Substitutions in a nanobody designed against a Thermotoga YvlB N-terminal domain-containing protein

Target sequence: MKNEEIMKILKMIEDHKISAQEGMELIDSLEMQKEKKENVKKVLKIMVFDKQKSQRAADITIPFKLATLAFKFIPQDALKEMDKEGMSREDLLEMLKSTEIPDLLKVDTDQYHVEISIERV

Starting nanobody (VHH) sequence: QVQLVESGGGLVQAGGSLRLSCAASGRTFSAYTMAWFRQAPGKEREFVAAVNWLRKTNYADSVKGRFTISRDNAKNTVFLQMNSLKPEDTAVYYCAATTYVRLRPRPEDIDYWGQGTQVTVSS

Predicted complex (target, then binder):
């Protein structure tokens, strides 16, 4: 659960996918969720399924206020394929600024299936 | 849950115009990709136009330049302005909503369908 998410963040730092500072911000955000029950009602979940390998390439839950960091967990190939479908990284960021977002957003590409959802805890 | 209700269909002469409306009810209209599909007798339902939450649009080649899709998020309404209508445009037109990002959604990608409104274009 939370220990698994911390390990995923640490592995991403080890793999140079995010900086140590970015990883620390994510870890701090997870701890703040425990302490602020009403302020942590919304989380962003990202699931990336690699169709060719038949496995999850990413499965991340973060506080919604840190949602812009979440897109670093999406494989670069998936982002390129999403862009071809008319959904760029900038479009995703614009979506997160919107006050009206669906509970579930799906992107299906040749190699990846991506689900981005907002869960209210 | 989203409920979709179309209106504005009817009989029109070739070369004429119609404006279809789709009223959406439910919580998160503004975040869906909204689309229009149509189905002529004996044919499969086909894509007509889509508009996403950033107001990016896509159109079937057969309607480009003649049809305009738009959305009014304050009124939870999607419009299809159809100009220069041809008898080939005769069909039942369906409003559709999907959480898929694609600007050319397939019928199987649609989460919610309206009941349809008949458009008949006479020669």
């Amino acid at each position: 659960m939370k220990n698994e998410e911390i390990m995923k963040i640490l592995k991403m730092i080890e793999d140079h996918k995010i900086s140590a500072q970015e990883g620390m911000e994510l870890i701090d955000s997870l701890e703040m969720q425990k302490e602020k029950k009403e302020n942590v009602k919304k989380v962003l979940k990202i699931m990336v399924f690699d169709k060719q390998k038949s496995q999850r390439a990413a499965d991340i839950t973060i506080p919604f206020k840190l949602a812009t960091l979440a897109f670093k967990f999406i494989p670069q190939d998936a982002l390129k394929e999403m862009d071809k479908e008319g959904m760029s990284r900038e479009d995703l960021l614009e979506m997160l600024k919107s006050t009206e977002i669906p509970d579930l957003l799906k992107v299906d590409t040749d190699q990846y299936h991506v689900e981005i959802s907002i869960e209210r805890v | 849950q989203v409920q979709l209700v179309e209106s504005g269909g009817g009989l029109v002469q070739a070369g004429g115009s119609l404006r279809l409306s789709c009223a959406a009810s439910g919580r998160t209209f503004s975040a869906y990709t909204m689309a229009w599909f149509r189905q002529a007798p004996g044919k499969e339902r086909e894509f007509v136009a889509a508009v996403n939450w950033l107001r990016k649009t896509n159109y079937a080649d057969s309607v480009k330049g003649r049809f305009t899709i738009s959305r009014d998020n304050a009124k939870n309404t999607v419009f299809l302005q159809m100009n220069s209508l041809k008898p080939e445009d005769t069909a039942v037109y369906y409003c559709a909503a999907t959480t898929y990002v694609r600007l050319r959604p397939r019928p199987e990608d649609i989460d919610y369908w309206g009941q349809g409104t008949q458009v008949t274009v006479s020669s």

The site on this Thermotoga sp. protein spans helical residues Met82, Glu85, Asp91 and Met95, loop residues Gly86, Met87 and Glu100 to Asp103, and strand residues Leu104 to Asp108 and His113. Numbering runs sequentially along each chain, without an antibody scheme. All structures and outcomes here are computed, and none has been measured. The starting nanobody has no reliably modelled position on the target.

The first variant, S30K in CDR1, is expected to be a stronger binder than the start. The model now places the nanobody, with its Lys30 against target Glu100. A long, positive side chain plausibly suits this acidic neighbour, although no salt bridge is seen. This becomes the best design so far.

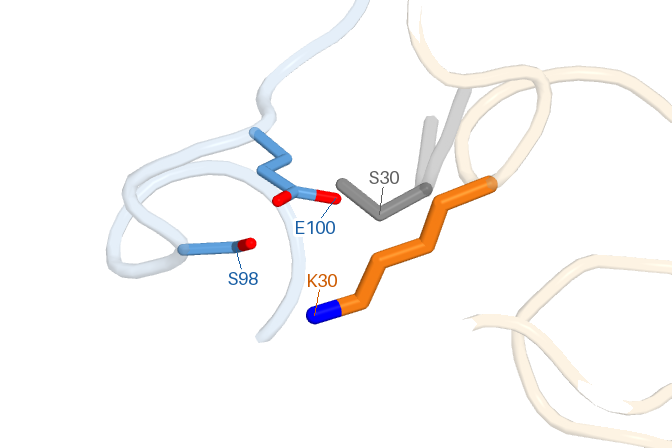
S30K near target Ser98 and Glu100, with the old side chain gray, the new one orange and target residues blue. These views use one predicted model apiece and draw its polar contacts as dashes; some don't hold up in repeat predictions, and the text doesn't count them.

K30L/R106G is inferior by the score and is dropped. Binder Lys30 had rested on target Glu100, while Arg106 in CDR3 had no stable contact; now the whole placement is uncertain again. Losing the lysine may matter, but so may the extra flexibility of glycine.

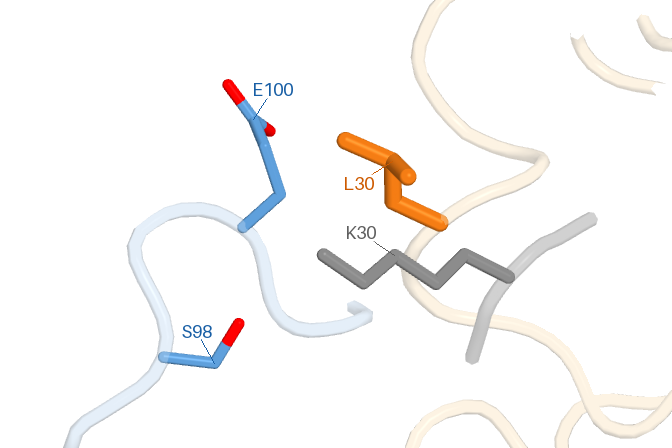
K30L beside target Ser98 and Glu100.

L54V/R55H, in CDR2, is expected to be a much stronger binder and is carried forward. Binder Val54 lies against target Asp91 as leucine did, and neither residue at 55 makes lasting contact. Binder Asn52 gains a hydrogen bond to the target's Gly86 backbone, while binder Arg102 leaves target Glu85. The shorter valine may let CDR2 sit closer, but the two substitutions cannot be separated.

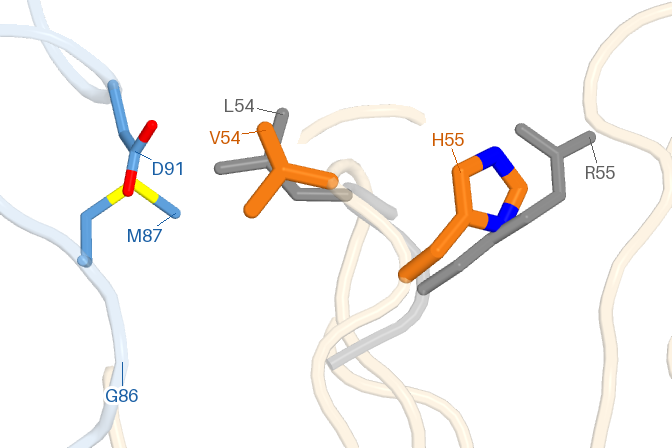
L54V/R55H with target Gly86, Met87 and Asp91.

With V101E/R104H, in CDR3, the design is far inferior by the score and is discarded. Binder Val101 had nestled among target Met82, Met87, Leu105 and Val107; glutamate loses Met82 and Leu105. The nanobody shifts, and although its His104 hydrogen-bonds with target Lys84 and Glu85, its Thr99 gives up a backbone bond to target Lys106. A charge in a hydrophobic patch is a likely cost.

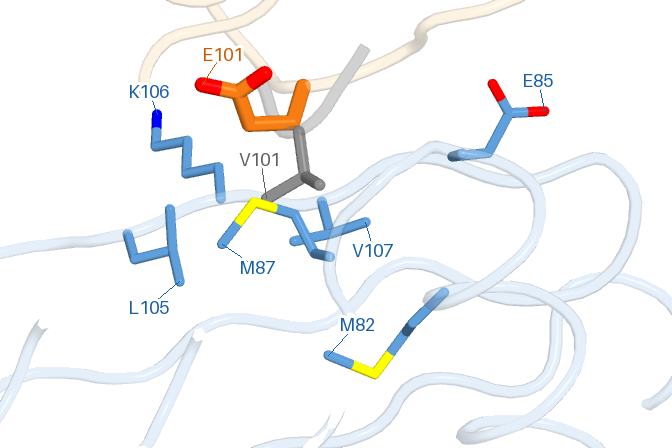
V101E among target Met82, Glu85, Met87 and Leu105 to Val107.

R104H alone is expected to be a weaker binder and is not kept. Both side chains only graze target Glu85, so the contacts do not explain the decline. Its smaller size suggests that V101E contributed to the previous loss.

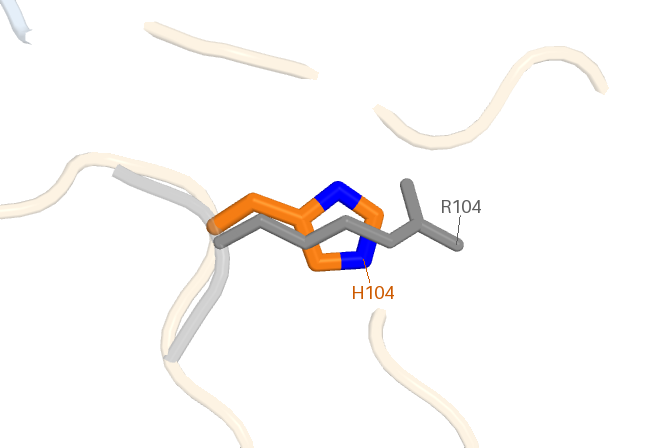
R104H, with no target residue near enough to be drawn.

Y32N/V101E comes out about level by the score, so the best design so far stands. Binder Glu101 holds on to target Met82 and Met87 but loses Leu105 and Val107. In CDR1, Asn32 reaches target Pro102 and Leu105 where tyrosine had no stable contact, and the Lys30 backbone bonds to target Asp103. These gains may offset the glutamate.

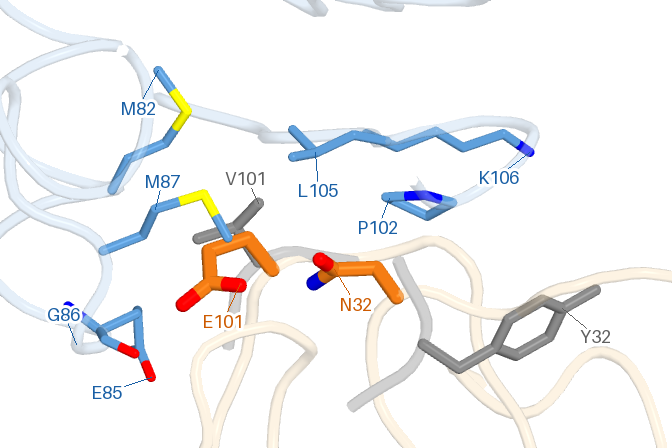
Y32N/V101E with target Met82, Met87, Pro102 and Leu105.

T99Q/V101E is expected to be a weaker binder and is set aside. Binder Thr99 had lain against target Leu104 and bonded backbone to backbone with Lys106, whereas glutamine only brushes Lys106. Binder Glu101 loses target Met82 and Val107, and binder Tyr100 loses its hydrogen bond to target Asp108. The nanobody moves, and new CDR1 contacts apparently fail to compensate for the loosened CDR3.

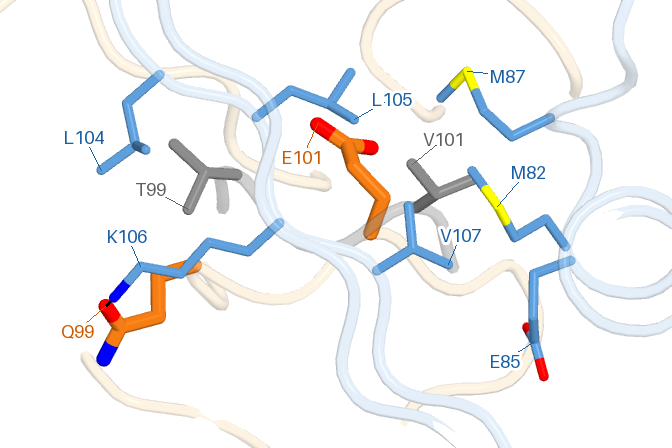
T99Q/V101E beside target Met82, Met87 and Leu104 to Val107.

F29G/K30E/R104H is superior by the score and becomes the best design so far. The nanobody shifts, and its Gly29 forms a backbone hydrogen bond with target Asp103, where phenylalanine had no stable contact. Binder Tyr32 settles on target Met87 and Leu105, Trp53 bonds to the target's Glu100 backbone, and Val101 leaves Met87. Binder position 30 has no lasting contact before or after, and His104 still only grazes target Glu85. Since R104H alone was unfavorable, the CDR1 pair probably helps, perhaps because glycine lets the loop bend toward the target.

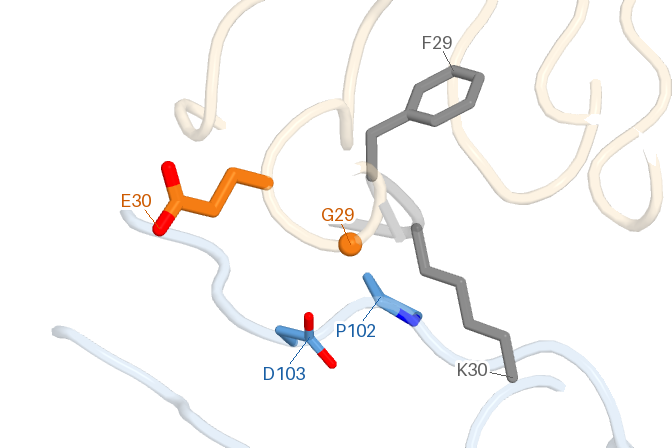
F29G/K30E near target Pro102 and Asp103, with the old binder overlaid on the new pose.

V101E alone is expected to be a weaker binder and is not adopted. Glutamate keeps the backbone bond to target Lys106 but exchanges Met82 for Met87 and Val107. Binder Tyr32 loses target Met87, Pro102 and Leu105, while binder Glu30 and Ala31 pick up contacts nearby. This isolates the substitution and suggests that a carboxylate is poorly accommodated among these hydrophobic side chains.

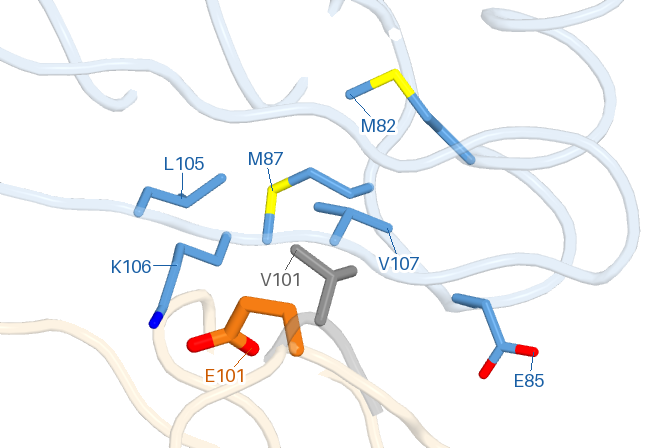
V101E among target Met82, Met87, Leu105, Lys106 and Val107.

The score rates V54L/T99Q far inferior, and it is dropped. Binder Val54 had touched target Met87, Asp91 and Met95; leucine trades Met87 for Glu94. Binder Asn52 and Lys56 both lose target Gly86, and binder Glu30 comes close to the like-charged target Asp103. Binder Gln99 retains the threonine's contacts, so the visible damage centres on CDR2, though either substitution could be responsible.

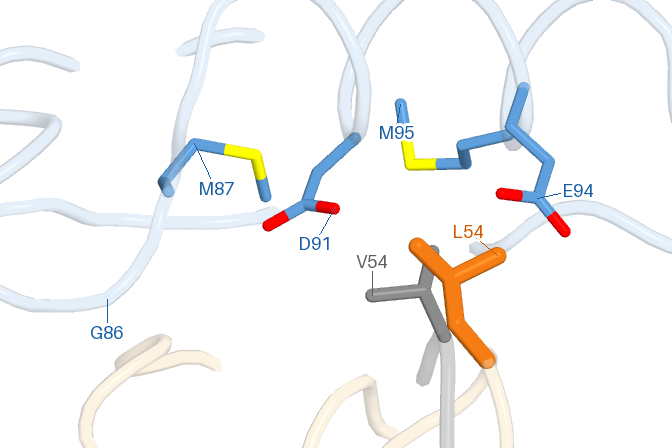
V54L with target Gly86, Met87, Asp91, Glu94 and Met95.

R27Y, in CDR1, is expected to be a much weaker binder and is not kept. Arginine had no stable contact, whereas tyrosine lies against target Asp103 and hydrogen-bonds to it. Other contacts appear too, while framework Asn73 leaves target Glu100. The contacts do not account for so large a fall; removing a positive charge near an acidic loop is one possible cause.

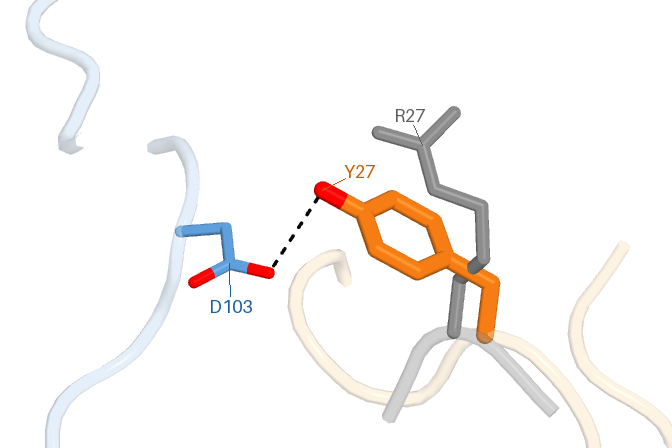
R27Y beside target Asp103.

P105L, in CDR3, is inferior by the score and is also left behind. Neither side chain engages the target steadily. Binder Tyr100 and Val101 gain contact with target Val107, but Asn52 loses its bond to target Gly86. Proline may help indirectly, by holding the loop in shape.

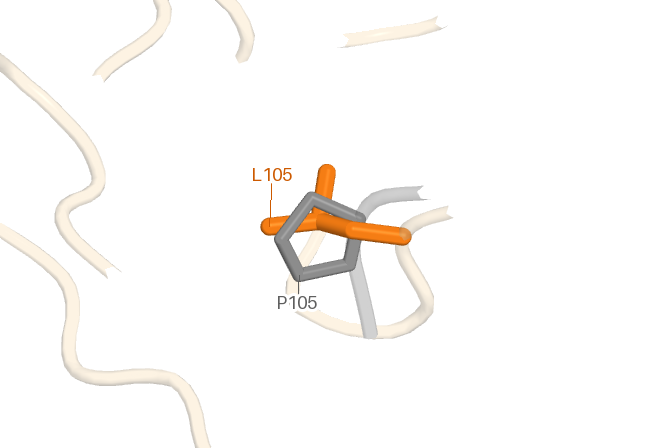
P105L, with no target residue within drawing range.

V54L/V101E is expected to be a weaker binder, leaving the best design so far in place. Binder Leu54 keeps the valine's contacts with target Met87, Asp91 and Met95. Binder Glu101 loses target Met82, and Tyr32 comes away as it did with V101E alone, so the glutamate may be enough to explain the result.

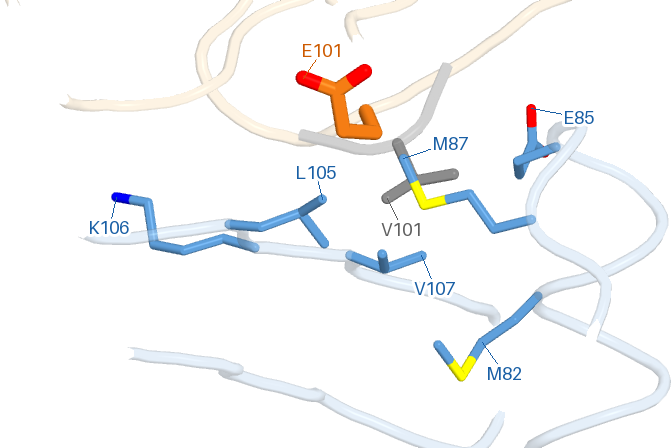
V101E near target Met82, Met87, Leu105 and Lys106.

Y32N/V101E, applied to the current design, is inferior by the score and is discarded. Binder Tyr32 now has contacts to lose: it covers target Met87, Pro102 and Leu105, while asparagine reaches only Leu105. Binder Glu101 leaves target Met82 for Met87 and the similarly charged Glu85. The earlier neutral result for this pair does not carry over, plausibly because the tyrosine has since joined the interface.

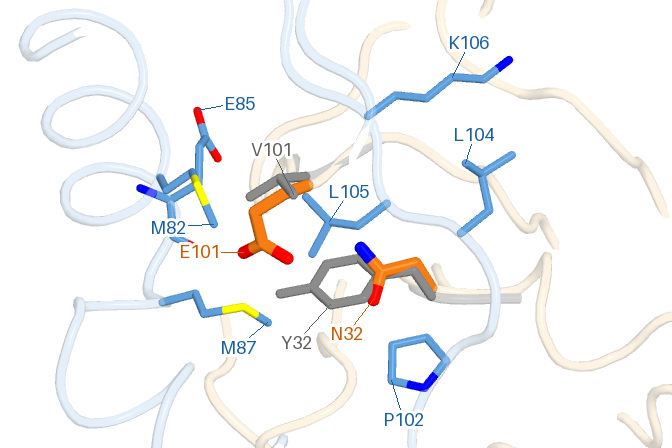
Y32N/V101E with target Met82, Glu85, Met87, Pro102 and Leu105.

V101E/P105L is expected to be a weaker binder and is not carried forward. Binder Glu101 again swaps target Met82 for Met87, binder Tyr32 loses its hydrophobic partners, and the leucine at binder position 105 finds no stable contact. Each substitution was unfavorable alone, and neither rescues the other.

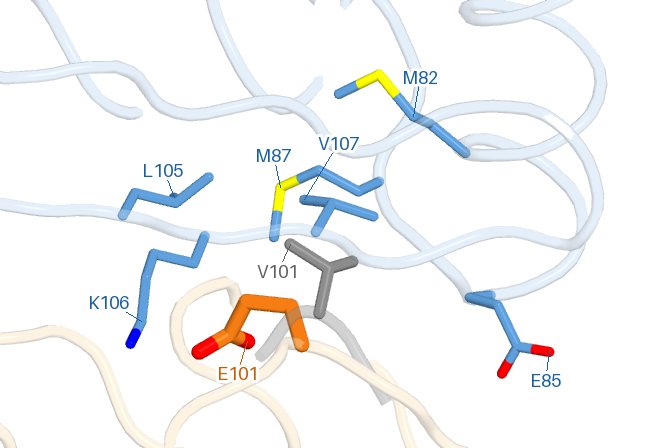
V101E among target Met82, Glu85, Met87 and Leu105 to Val107.

By the score, T99I/Y100R/R102S is far inferior, and it is dropped. The backbone bond of binder position 99 moves from target Lys106 to Asp108, and that of Gly29 from Asp103 to Lys106, as though the nanobody had slid along the strand. Binder Tyr100 had rested on target Lys106 and His113 and hydrogen-bonded to Asp108; arginine instead forms a salt bridge with Asp110 but approaches the positive Lys51. Binder Ser102, like the arginine it replaces, scarcely reaches the target. The altered register may be the cost, but no single substitution can be blamed.

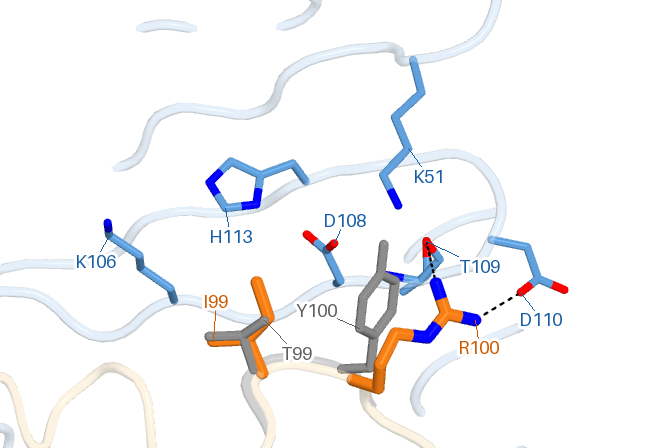
T99I/Y100R near target Lys51, Lys106, Asp108, Asp110 and His113, with the old binder overlaid on the new pose.

K56T/Y100K/R102S is expected to be a much weaker binder and is not retained. Binder Thr56 gains a hydrogen bond to the target's Gly86 backbone but forfeits the lysine's salt bridge with Asp91. Binder Lys100 only skims target Lys106 and Asp108, losing the tyrosine's packing and hydrogen bond, and Ser102 stays peripheral. Both variants that replace Tyr100 fare poorly, but both also carry R102S, so the tyrosine's importance remains an inference.

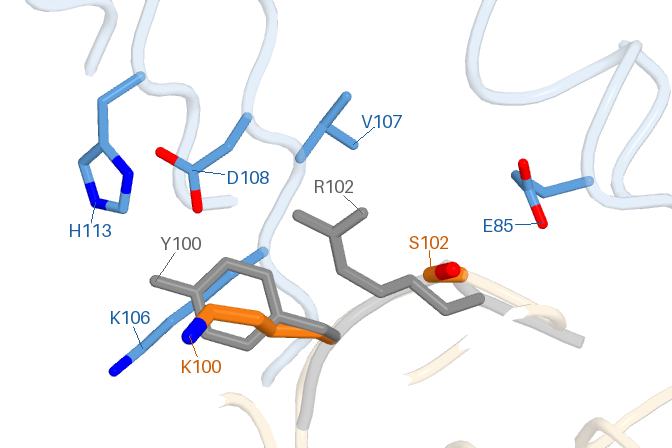
Y100K/R102S with target Glu85, Lys106, Asp108 and His113.

The best design overall is the one reached with F29G/K30E/R104H, which differs from the start by F29G/S30E/L54V/R55H/R104H. It is expected to be a much stronger binder than the start, and its interface is modelled with confidence.

Final sequence: QVQLVESGGGLVQAGGSLRLSCAASGRTGEAYTMAWFRQAPGKEREFVAAVNWVHKTNYADSVKGRFTISRDNAKNTVFLQMNSLKPEDTAVYYCAATTYVRLHPRPEDIDYWGQGTQVTVSS

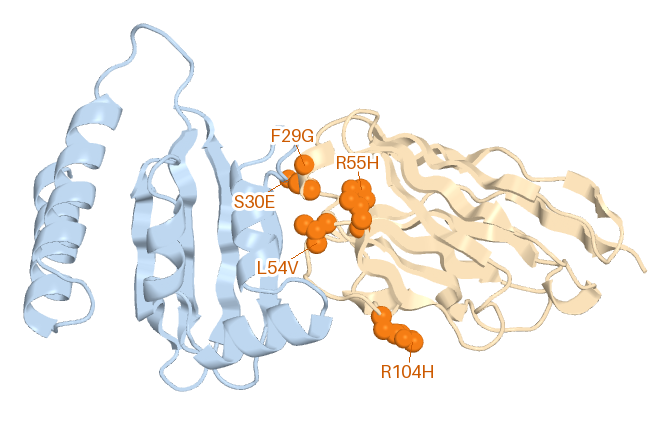
The final complex, with the target pale blue, the binder pale orange and side chains that differ from the start as orange spheres.

The predictions favor a binder that pairs its backbone with the target's strand and covers the hydrophobic surface beside it. In CDR3, Thr99 and Val101 make backbone bonds to target Lys106, with compact threonine against Leu104 and nonpolar valine against Met82 and Leu105. Between them, binder Tyr100 offers a ring to target Lys106 and His113 and a hydrogen bond to Asp108, while binder Leu103 meets target Glu85.

In CDR1, the favored design has flexible Gly29 bonding to the target's Asp103 backbone and aromatic Tyr32 over target Met87, Pro102 and Leu105. In CDR2, Asn52 bonds to the target's Gly86 backbone, bulky Trp53 covers target Met95 and Glu100 to Pro102, small hydrophobic Val54 sits by target Met87, Asp91 and Met95, and positive Lys56 pairs with Asp91. Framework Asn73 and Ala74 border target Glu100. Several of these positions were never varied, so their roles rest on the modelled structure alone.

The predictions argue against glutamate at binder position 101 and, less directly, against longer side chains at 54 and 99 or a positive one at 100. They also favor keeping binder Arg27 and Pro105, although neither holds the target steadily. An added hydrogen bond or salt bridge does not by itself improve predicted binding at this site.